# Editing a minibinder against baculovirus Ac53

The target was Ac53, an Alphabaculovirus protein, and the sequence used may be just one domain of it. The site was a largely helical surface, with hydrophobic side chains bordered by charged residues and loops.

Target sequence: MCDKKAYMYRLFKEMWQSIEVTCPICYDKIENDGIVIVSEHATLNLEKMFHKSCLAKWYASTHNKQRDPFNRVIKYKFHFPPKTFEECSCMLDQIKGFIGDERADKVYKIEYERVNQQKELDIELDFDKLLKY

Starting binder, 79 residues in three helices: SEEARKRRLLFLFLRKSRRKMRAAGFSDDEIRLFERVMREIYGSLIPSRSLRDFIRLLKRADERVDRMLRDYQEAVARQ

Co-folded model of the target and the binder:
């Protein structure tokens, strides 16, 4: 059986794992045991992730359970990376994107219209050419 | 600005990926989820990664998309 969701989740997992992120508590790399916090602004910031164990240890020593080590008000906490396609989809429902869901869509719509009006952008993206200089 | 250039590159990557996914038979809903995940991953890195590093990240992402689509298409062909 060819399940497109399974192929997409494997892709997402590889991409998430390829991002080199360090825990700001212990300064070691986060592999599969991250906790990502969505603050009151409903934004995701993958570079302000924590090891699950490091965050638990930090909360054992603090009085304020409603804020993270960056003093952000916690709205949601998610395991990172998500374990399943469904968990990924659920996490994204709680996030408005790095600049808000409506604003992000507007920015990409404006860029889409601008790109479609320019003939040179009908040429496929060539990463090797972009990196040569 | 350098951030604007990174956002434009991300859009071009998403457009390229959408065209390939549509050709491989992915639905609009599946492509929208893919695009949302890519925006969250790479969009969140725009402020902190240099233009050259961001281009390298997108190149690797594009290679991973191509591999995923190839693997899927080969699996379909075996059915």
């Amino acid at each position: 059986m060819c399940d497109k969701k399974a192929y997409m989740y494997r892709l997402f997992k590889e991409m998430w794992q390829s991002i080199e992120v360090t825990c700001p508590i212990c300064y070691d790399k986060i592999e599969n045991d991250g906790i990502v916090i969505v603050s009151e602004h409903a934004t995701l910031n993958l570079e302000k992730m924590f090891h699950k164990s490091c965050l638990a240890k930090w909360y054992a020593s603090t009085h304020n359970k409603q804020r993270d080590p960056f003093n952000r008000v916690i709205k949601y906490k998610f395991h990172f990376p998500p374990k399943t396609f469904e968990e990924c989809s659920c996490m994204l429902d709680q996030i408005k994107g790095f600049i808000g869901d409506e604003r992000a869509d507007k920015v990409y719509k404006i860029e889409y219209e601008r790109v479609n009006q320019q003939k040179e952008l009908d040429i496929e993206l060539d990463f090797d050419k972009l990196l040569k200089y | 600005s350098e951030e604007a250039r990174k956002r434009r590159l991300l859009f071009l990557f998403l457009r390229k990926s959408r065209r390939k996914m549509r050709a491989a038979g992915f639905s609009d809903d599946e492509i929208r989820l893919f695009e949302r995940v890519m925006r969250e991953i790479y969009g969140s890195l725009i402020p902190s990664r240099s233009l050259r590093d961001f281009i390298r990240l997108l190149k690797r992402a594009d290679e991973r998309v191509d591999r995923m689509l190839r693997d899927y298409q080969e699996a379909v062909a075996r059915q």

All structures and binding effects here were model predictions, so experiments might show something different. Each design was compared with the parent sequence, meaning the best one up to that point.

## R64I and M68F

Introducing R64I and M68F kept predicted affinity about level, so neither was retained. On binder helix 3, Ile64 covered target Glu14 and Met15 as arginine had. Phe68 added target Met8 to its contacts with Tyr7 and Leu11, but binder Asp71 lost touch with Tyr7.

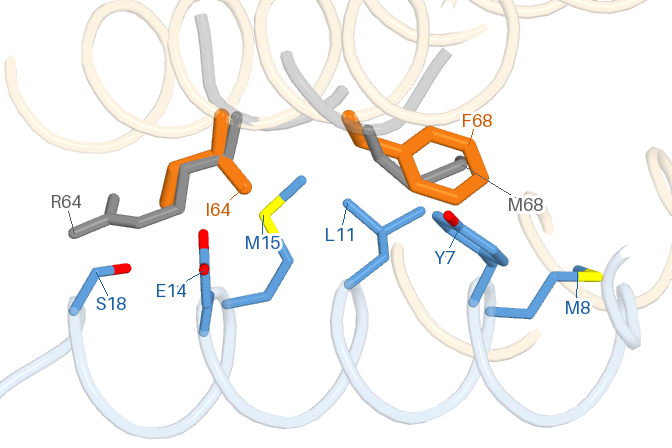
R64I and M68F near target Tyr7, Met8, Leu11, Glu14 and Met15, with old side chains gray, new ones orange and target residues blue. These views use one predicted model apiece and draw its polar contacts as dashes; only those that persist from model to model count as bonds in the text.

## R36K and E40F

R36K and E40F probably left the binder holding on about as tightly, according to the model. On helix 2, Lys36 lost arginine's hydrogen bond to the target Leu92 backbone, while Phe40 reached target Leu44, Leu46, Phe80 and Met91. The new packing may have offset the lost bond. The parent stayed.

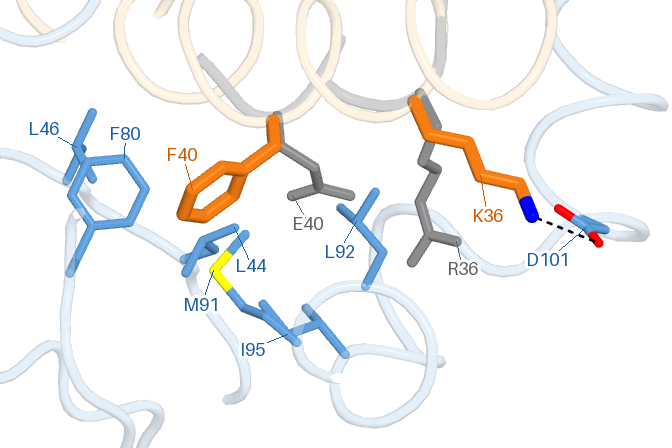
R36K and E40F near target Leu44, Leu46, Phe80, Met91 and Leu92.

## R15K, L33F and R39M

Applied to the parent sequence, R15K, L33F and R39M favored predicted binding, and all were carried forward. On helix 1, Lys15 traded a backbone hydrogen bond at target Leu121 for bonds to the backbone of Val115, Asn116 and Gln118. On helix 2, Phe33 left target Met8, kept Phe85 and gained Phe12, Ser89 and Leu92, a greasy patch suited to a ring. Met39 gave up a salt bridge to target Asp105 and lay against Phe98. No edit could be credited individually.

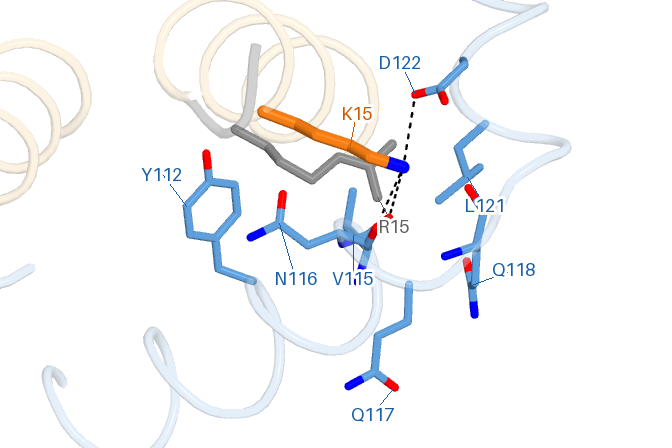
R15K near target Val115, Asn116, Gln118 and Leu121.

## F26V and K59A

Introducing F26V and K59A sharply lowered predicted affinity, and both were dropped. In the binder's first loop, Val26 kept target Met8 but lost Lys4, and binder Glu30 also lost its salt bridge to Lys4. On helix 3, Ala59 still touched target Phe127 but could not pair with Asp128. Trimming both side chains plausibly loosened separate edges of the interface.

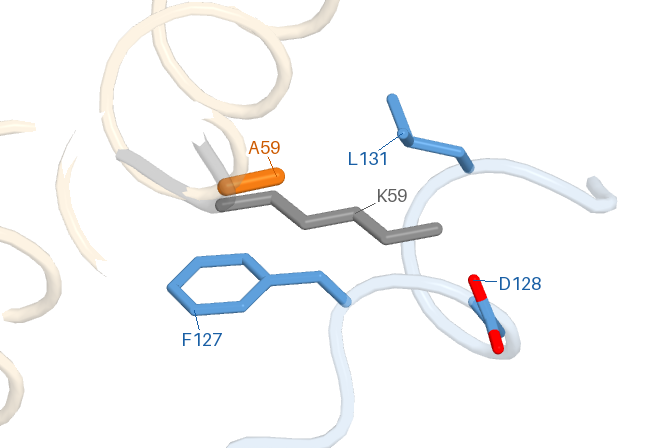
K59A near target Phe127, Asp128 and Leu131.

## L14K and M38F

L14K and M38F probably weakened binding, as modelled, and were discarded. Binder Leu14 had rested on target Tyr112, whereas lysine found no steady partner. Binder Phe38 kept target Met15 but lost Phe12, perhaps because a rigid ring fitted less readily than flexible methionine.

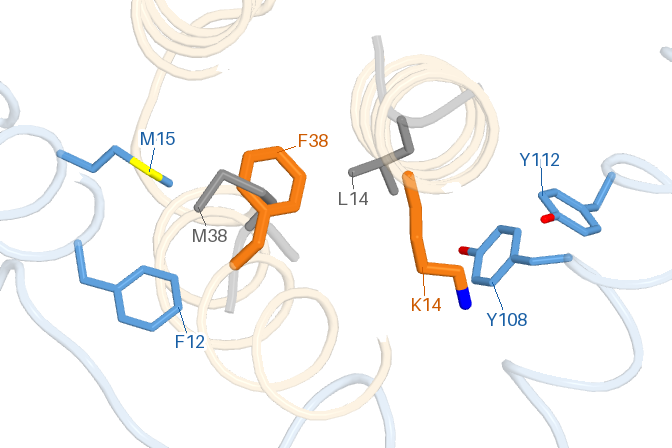
L14K and M38F near target Phe12, Met15 and Tyr112.

## R18H and E40K

Applied to the parent sequence, R18H and E40K were roughly neutral for predicted binding and were not kept. Binder His18 lost arginine's contact with target Tyr112. Binder Lys40 stayed on target Leu92 and hydrogen-bonded to the backbone of Ile95 and Gly97, which may have compensated.

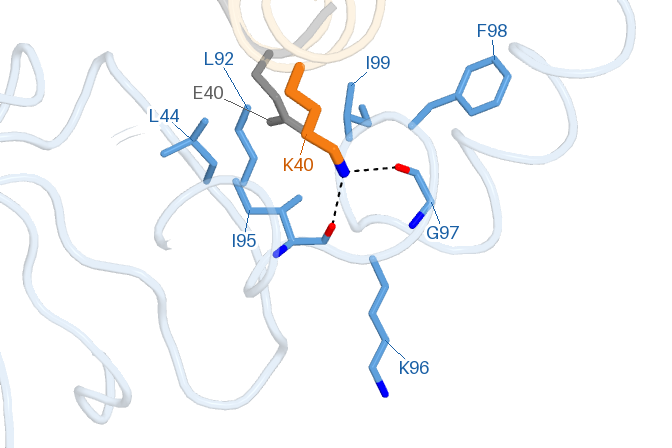
E40K near target Leu92, Ile95 and Gly97.

## F11Y and D71E

Introducing F11Y and D71E left predicted affinity much the same, so the parent stayed. Binder Tyr11 preserved the ring's packing against target Tyr108, Glu111, Tyr112 and Val115, and added a hydrogen bond to Glu111. Binder Glu71 only grazed target Tyr7. Exposed hydrogen bonds compete with water, so the new one may have been worth little.

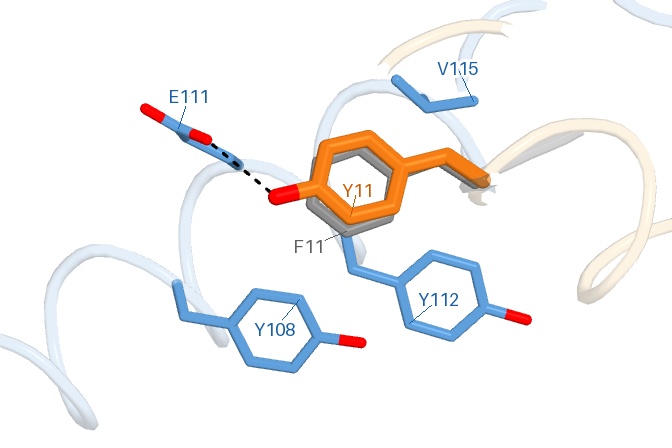
F11Y near target Tyr108, Glu111, Tyr112 and Val115.

## K15R and R36K

K15R and R36K probably left binding about as tight in the model, and neither was adopted. Binder Arg15 exchanged the backbone hydrogen bond to target Asn116 for a salt bridge with Asp122. Binder Lys36 touched target Leu92 but again lacked the bond to its backbone. Either basic residue appeared acceptable at both positions.

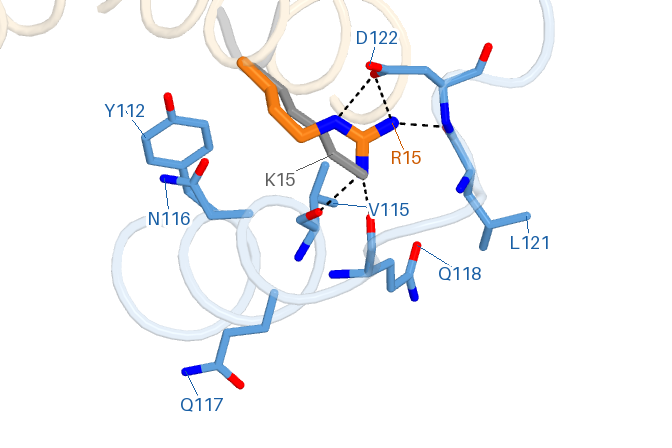
K15R near target Val115, Asn116, Gln118 and Asp122.

## R18K and Y72R

Applied to the parent sequence, R18K and Y72R disfavored predicted binding and were dropped. Binder Lys18 hydrogen-bonded to target Tyr112, where arginine had simply leaned. On helix 3, Tyr72 had covered target Cys2, Lys4 and Tyr7. Arg72 kept only the Tyr7 packing and put positive charge near Lys4, making it the likelier culprit.

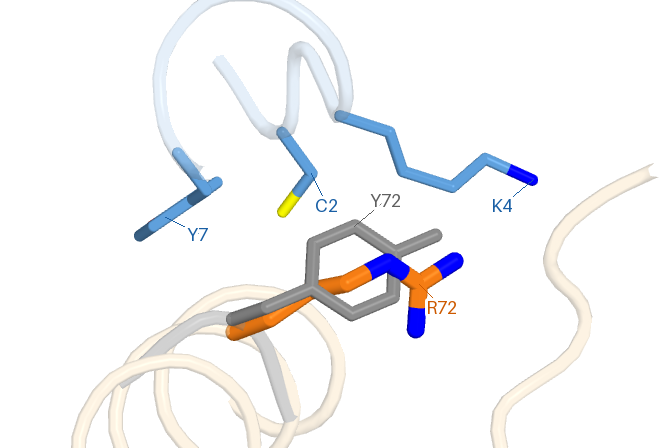
Y72R near target Cys2, Lys4 and Tyr7.

## R56K and R64K

Introducing R56K and R64K roughly preserved predicted affinity, and the parent stayed. Binder Lys56 still lay on target Leu131, and binder Lys64 on target Glu14 and Met15. These contacts presumably relied on the hydrocarbon stem that lysine and arginine share.

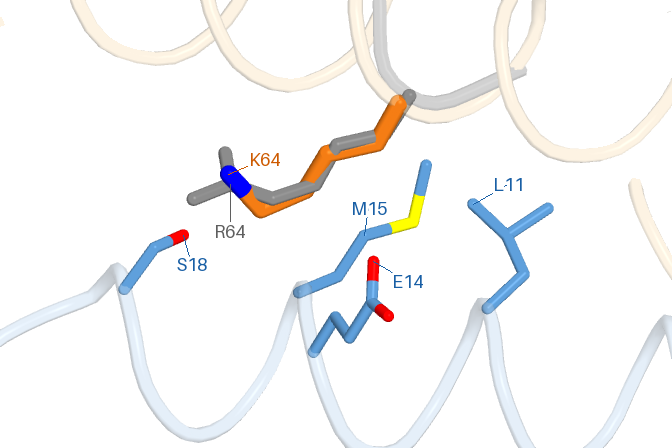
R64K near target Leu11, Glu14 and Met15.

## V37H and E40A

V37H and E40A probably tightened binding, by the model's estimate, and both joined the parent sequence. Binder His37 kept valine's contact with target Phe12 while also packing against and hydrogen-bonding to Trp16. Binder Ala40 only brushed target Leu44, Leu92, Ile95 and Phe98. Both the polar ring and the removal of an acid from hydrophobic surroundings could have helped.

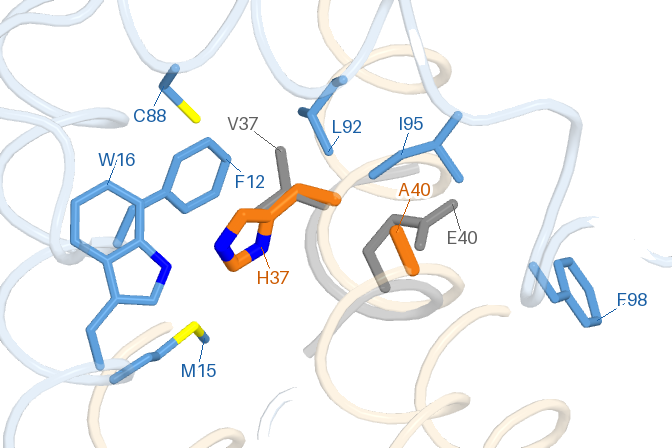
V37H and E40A near target Phe12, Trp16, Leu92, Ile95 and Phe98.

## K15R and H37R

Applied to the parent sequence, K15R and H37R strongly disfavored predicted binding and were discarded. Binder Arg15 lost the backbone bond to target Gln118. Binder Arg37 abandoned target Trp16 for Leu92, and binder Phe33 came away from target Phe12, Phe85 and Ser89. Because K15R had been tolerated earlier, the likelier cause was a long, charged side chain disrupting the aromatic cluster.

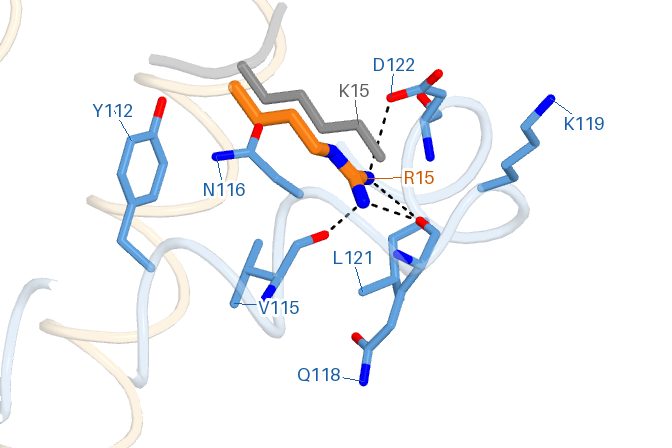
K15R near target Val115, Asn116, Gln118 and Leu121.

## R7M and E35D

Introducing R7M and E35D barely changed predicted affinity, and neither was retained. Binder Met7 replaced a salt bridge to target Glu111 with packing along Val107, Tyr108 and Glu111. The shorter binder Asp35 lost glutamate's hydrogen bond to target Tyr112. Neither polar contact seemed essential.

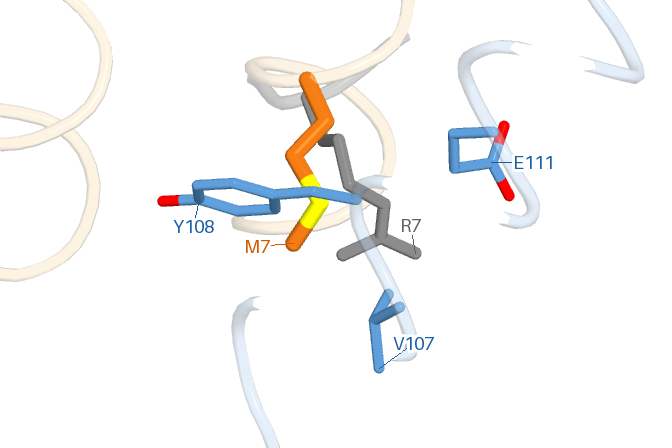
R7M near target Val107, Tyr108 and Glu111.

## L9V, L12F and E30K

L9V, L12F and E30K probably left binding far weaker in the model, and all were dropped. The complex could not be placed reliably, so the new contacts were unknown. In the parent, binder Leu9 had grazed target Leu125 and Leu130, binder Leu12 had nestled against target Val115, Leu121 and Leu125, and binder Glu30 had paired with target Lys4. Crowding from Phe12 on the binder, or repulsion from the reversed charge, could only be guessed at.

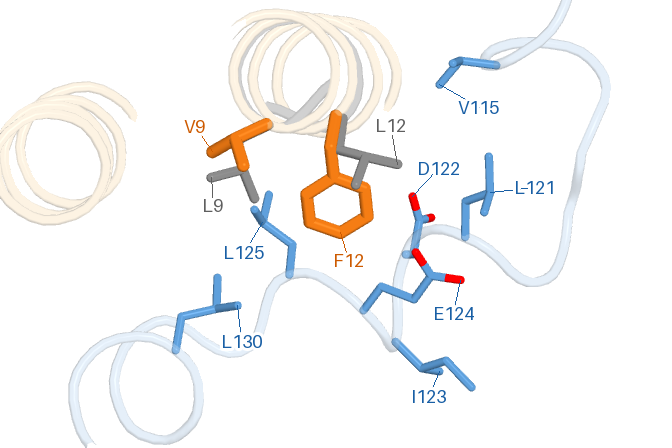
L9V and L12F laid onto the parent's pose, near target Val115, Leu121, Leu125 and Leu130.

## M39Q and A40Y

Applied to the parent sequence, M39Q and A40Y disfavored predicted binding and were not kept. Binder Gln39 still touched target Phe98, while binder Tyr40 pressed against target Leu92, Ile95, Gly97 and Phe98. The contacts did not explain the decline, though a polar amide may have suited Phe98 less than methionine did.

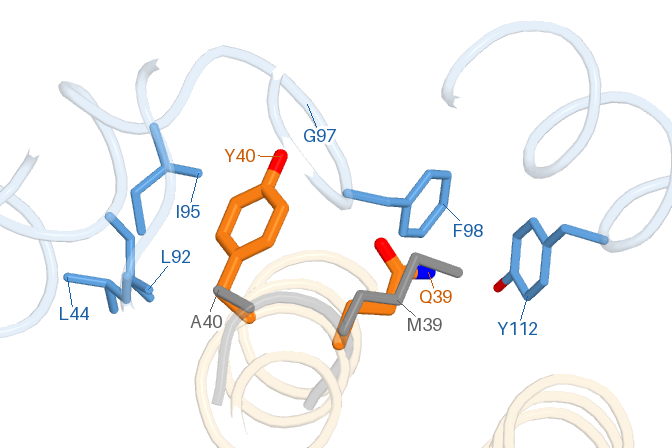
M39Q and A40Y near target Leu92, Ile95, Gly97 and Phe98.

## Y42F and R64I

Introducing Y42F and R64I raised predicted affinity, and both were carried forward. On helix 2, Phe42 added target Met15 to its contact with Ile19. Binder Ile64 added target Leu11 to Glu14 and Met15. Both edits put less polar side chains on a hydrophobic helix face. R64I had brought no gain alongside M68F, so the benefit may have depended on Phe42 or other intervening edits.

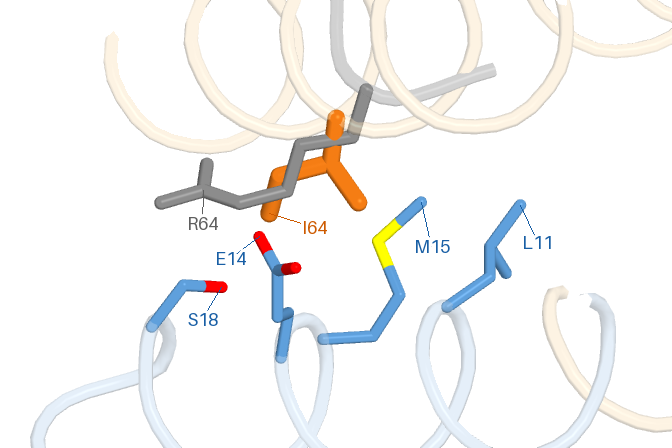
R64I near target Leu11, Glu14 and Met15.

## K59Y and R60E

K59Y and R60E probably loosened binding, as modelled, and were discarded. Binder Tyr59 stayed on target Phe127 but lost the salt bridge to Asp128. Binder Glu60 lost arginine's salt bridge to target Glu20 and its hydrogen bond to the Ser18 backbone. These acidic target residues appeared to prefer positive partners on helix 3.

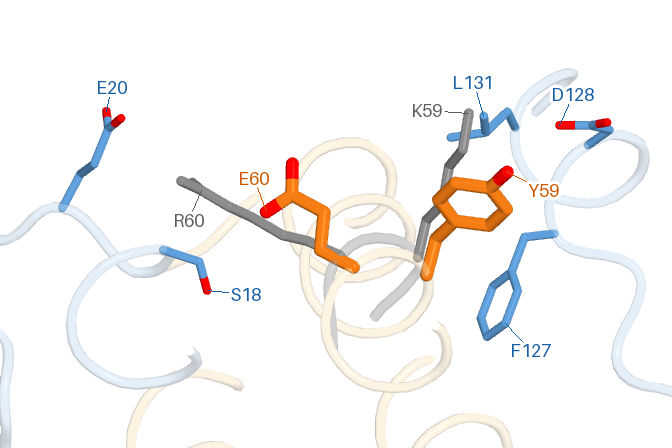
K59Y and R60E near target Ser18, Glu20, Phe127 and Asp128.

## K15L, H37F and D62E

Applied to the parent sequence, K15L, H37F and D62E disfavored predicted binding and were dropped. Binder Leu15 touched target Tyr112, Val115 and Ile123 but could not hydrogen-bond to the Gln118 backbone. Binder Phe37 kept target Phe12 and Cys88 while losing Leu92 and the bond to Trp16. Binder Glu62 stayed on target Phe127. The missing hydrogen bonds offered the simplest explanation.

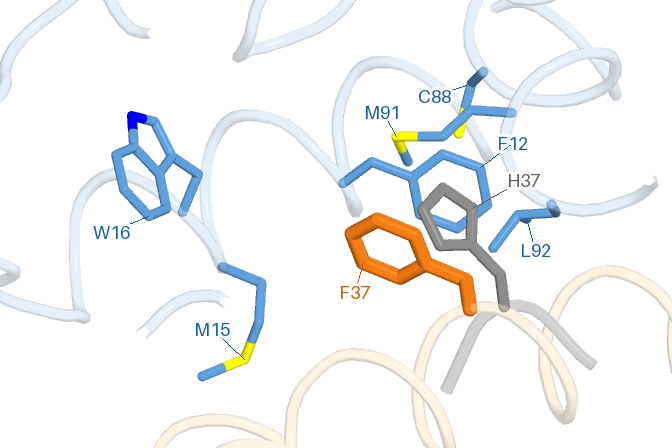
H37F near target Phe12, Trp16, Cys88 and Leu92.

## A40L and I64R

Introducing A40L and I64R lowered predicted affinity, so the parent stayed. Binder Leu40 packed against target Leu44, Leu92 and Ile95, but binder His37 lost Leu92 and binder Arg36 lost its bond to the target Phe98 backbone. Binder Arg64 kept only target Leu11, giving up Glu14 and Met15. Either displaced neighbors or thinner packing could have been responsible.

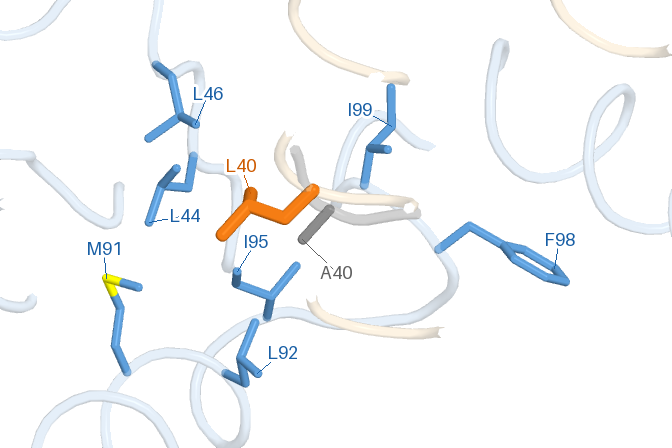
A40L near target Leu44, Leu92, Ile95 and Phe98.

## The resulting binder

The best design carried R15K, L33F, V37H, R39M, E40A, Y42F and R64I. It was predicted to bind far better than the starting binder, with a confidently modelled interface.

Its sequence: SEEARKRRLLFLFLKKSRRKMRAAGFSDDEIRFFERHMMAIFGSLIPSRSLRDFIRLLKRADEIVDRMLRDYQEAVARQ

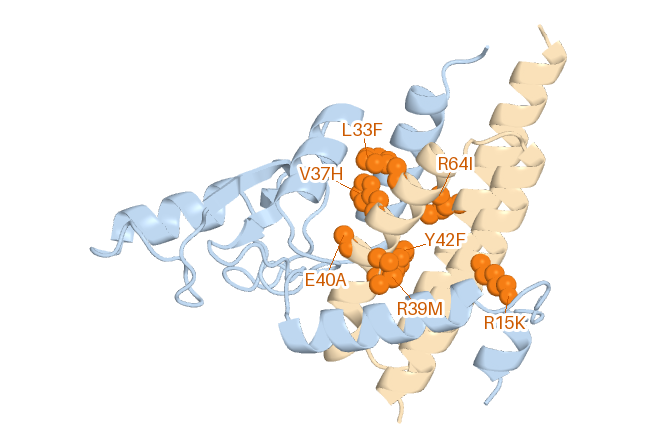
The whole final complex, with the target pale blue, the binder pale orange and side chains that differ from the start shown as orange spheres.

## What the predictions favored on Ac53

The predictions favored a hydrophobic center, though edits always came in groups and each position's role remained an inference. Binder Phe33 and Met38 met target Phe12, binder Met39 met target Phe98, and binder Phe42 and Ile64 covered target Met15. Binder position 37 suited histidine, a ring that could also hydrogen-bond to target Trp16. With His37 present, alanine at binder position 40 was favored over bulkier residues, although phenylalanine and lysine had been tolerated earlier.

Further out, the favored binder had an aromatic at position 11 against target Tyr108 and Tyr112, Leu12 against target Leu125, and rings at 26 and 72 around target Lys4. A basic residue at binder position 15 reached the target backbone near Gln118. Binder Glu30, Lys59 and Arg60 complemented target Lys4, Asp128 and Glu20, respectively.

Designs fared worse in the predictions when they removed those charge pairs, put positive charge beside target Lys4, placed arginine or phenylalanine at binder position 37, or weakened packing on target Phe12. Added contacts alone did not reliably improve predicted binding.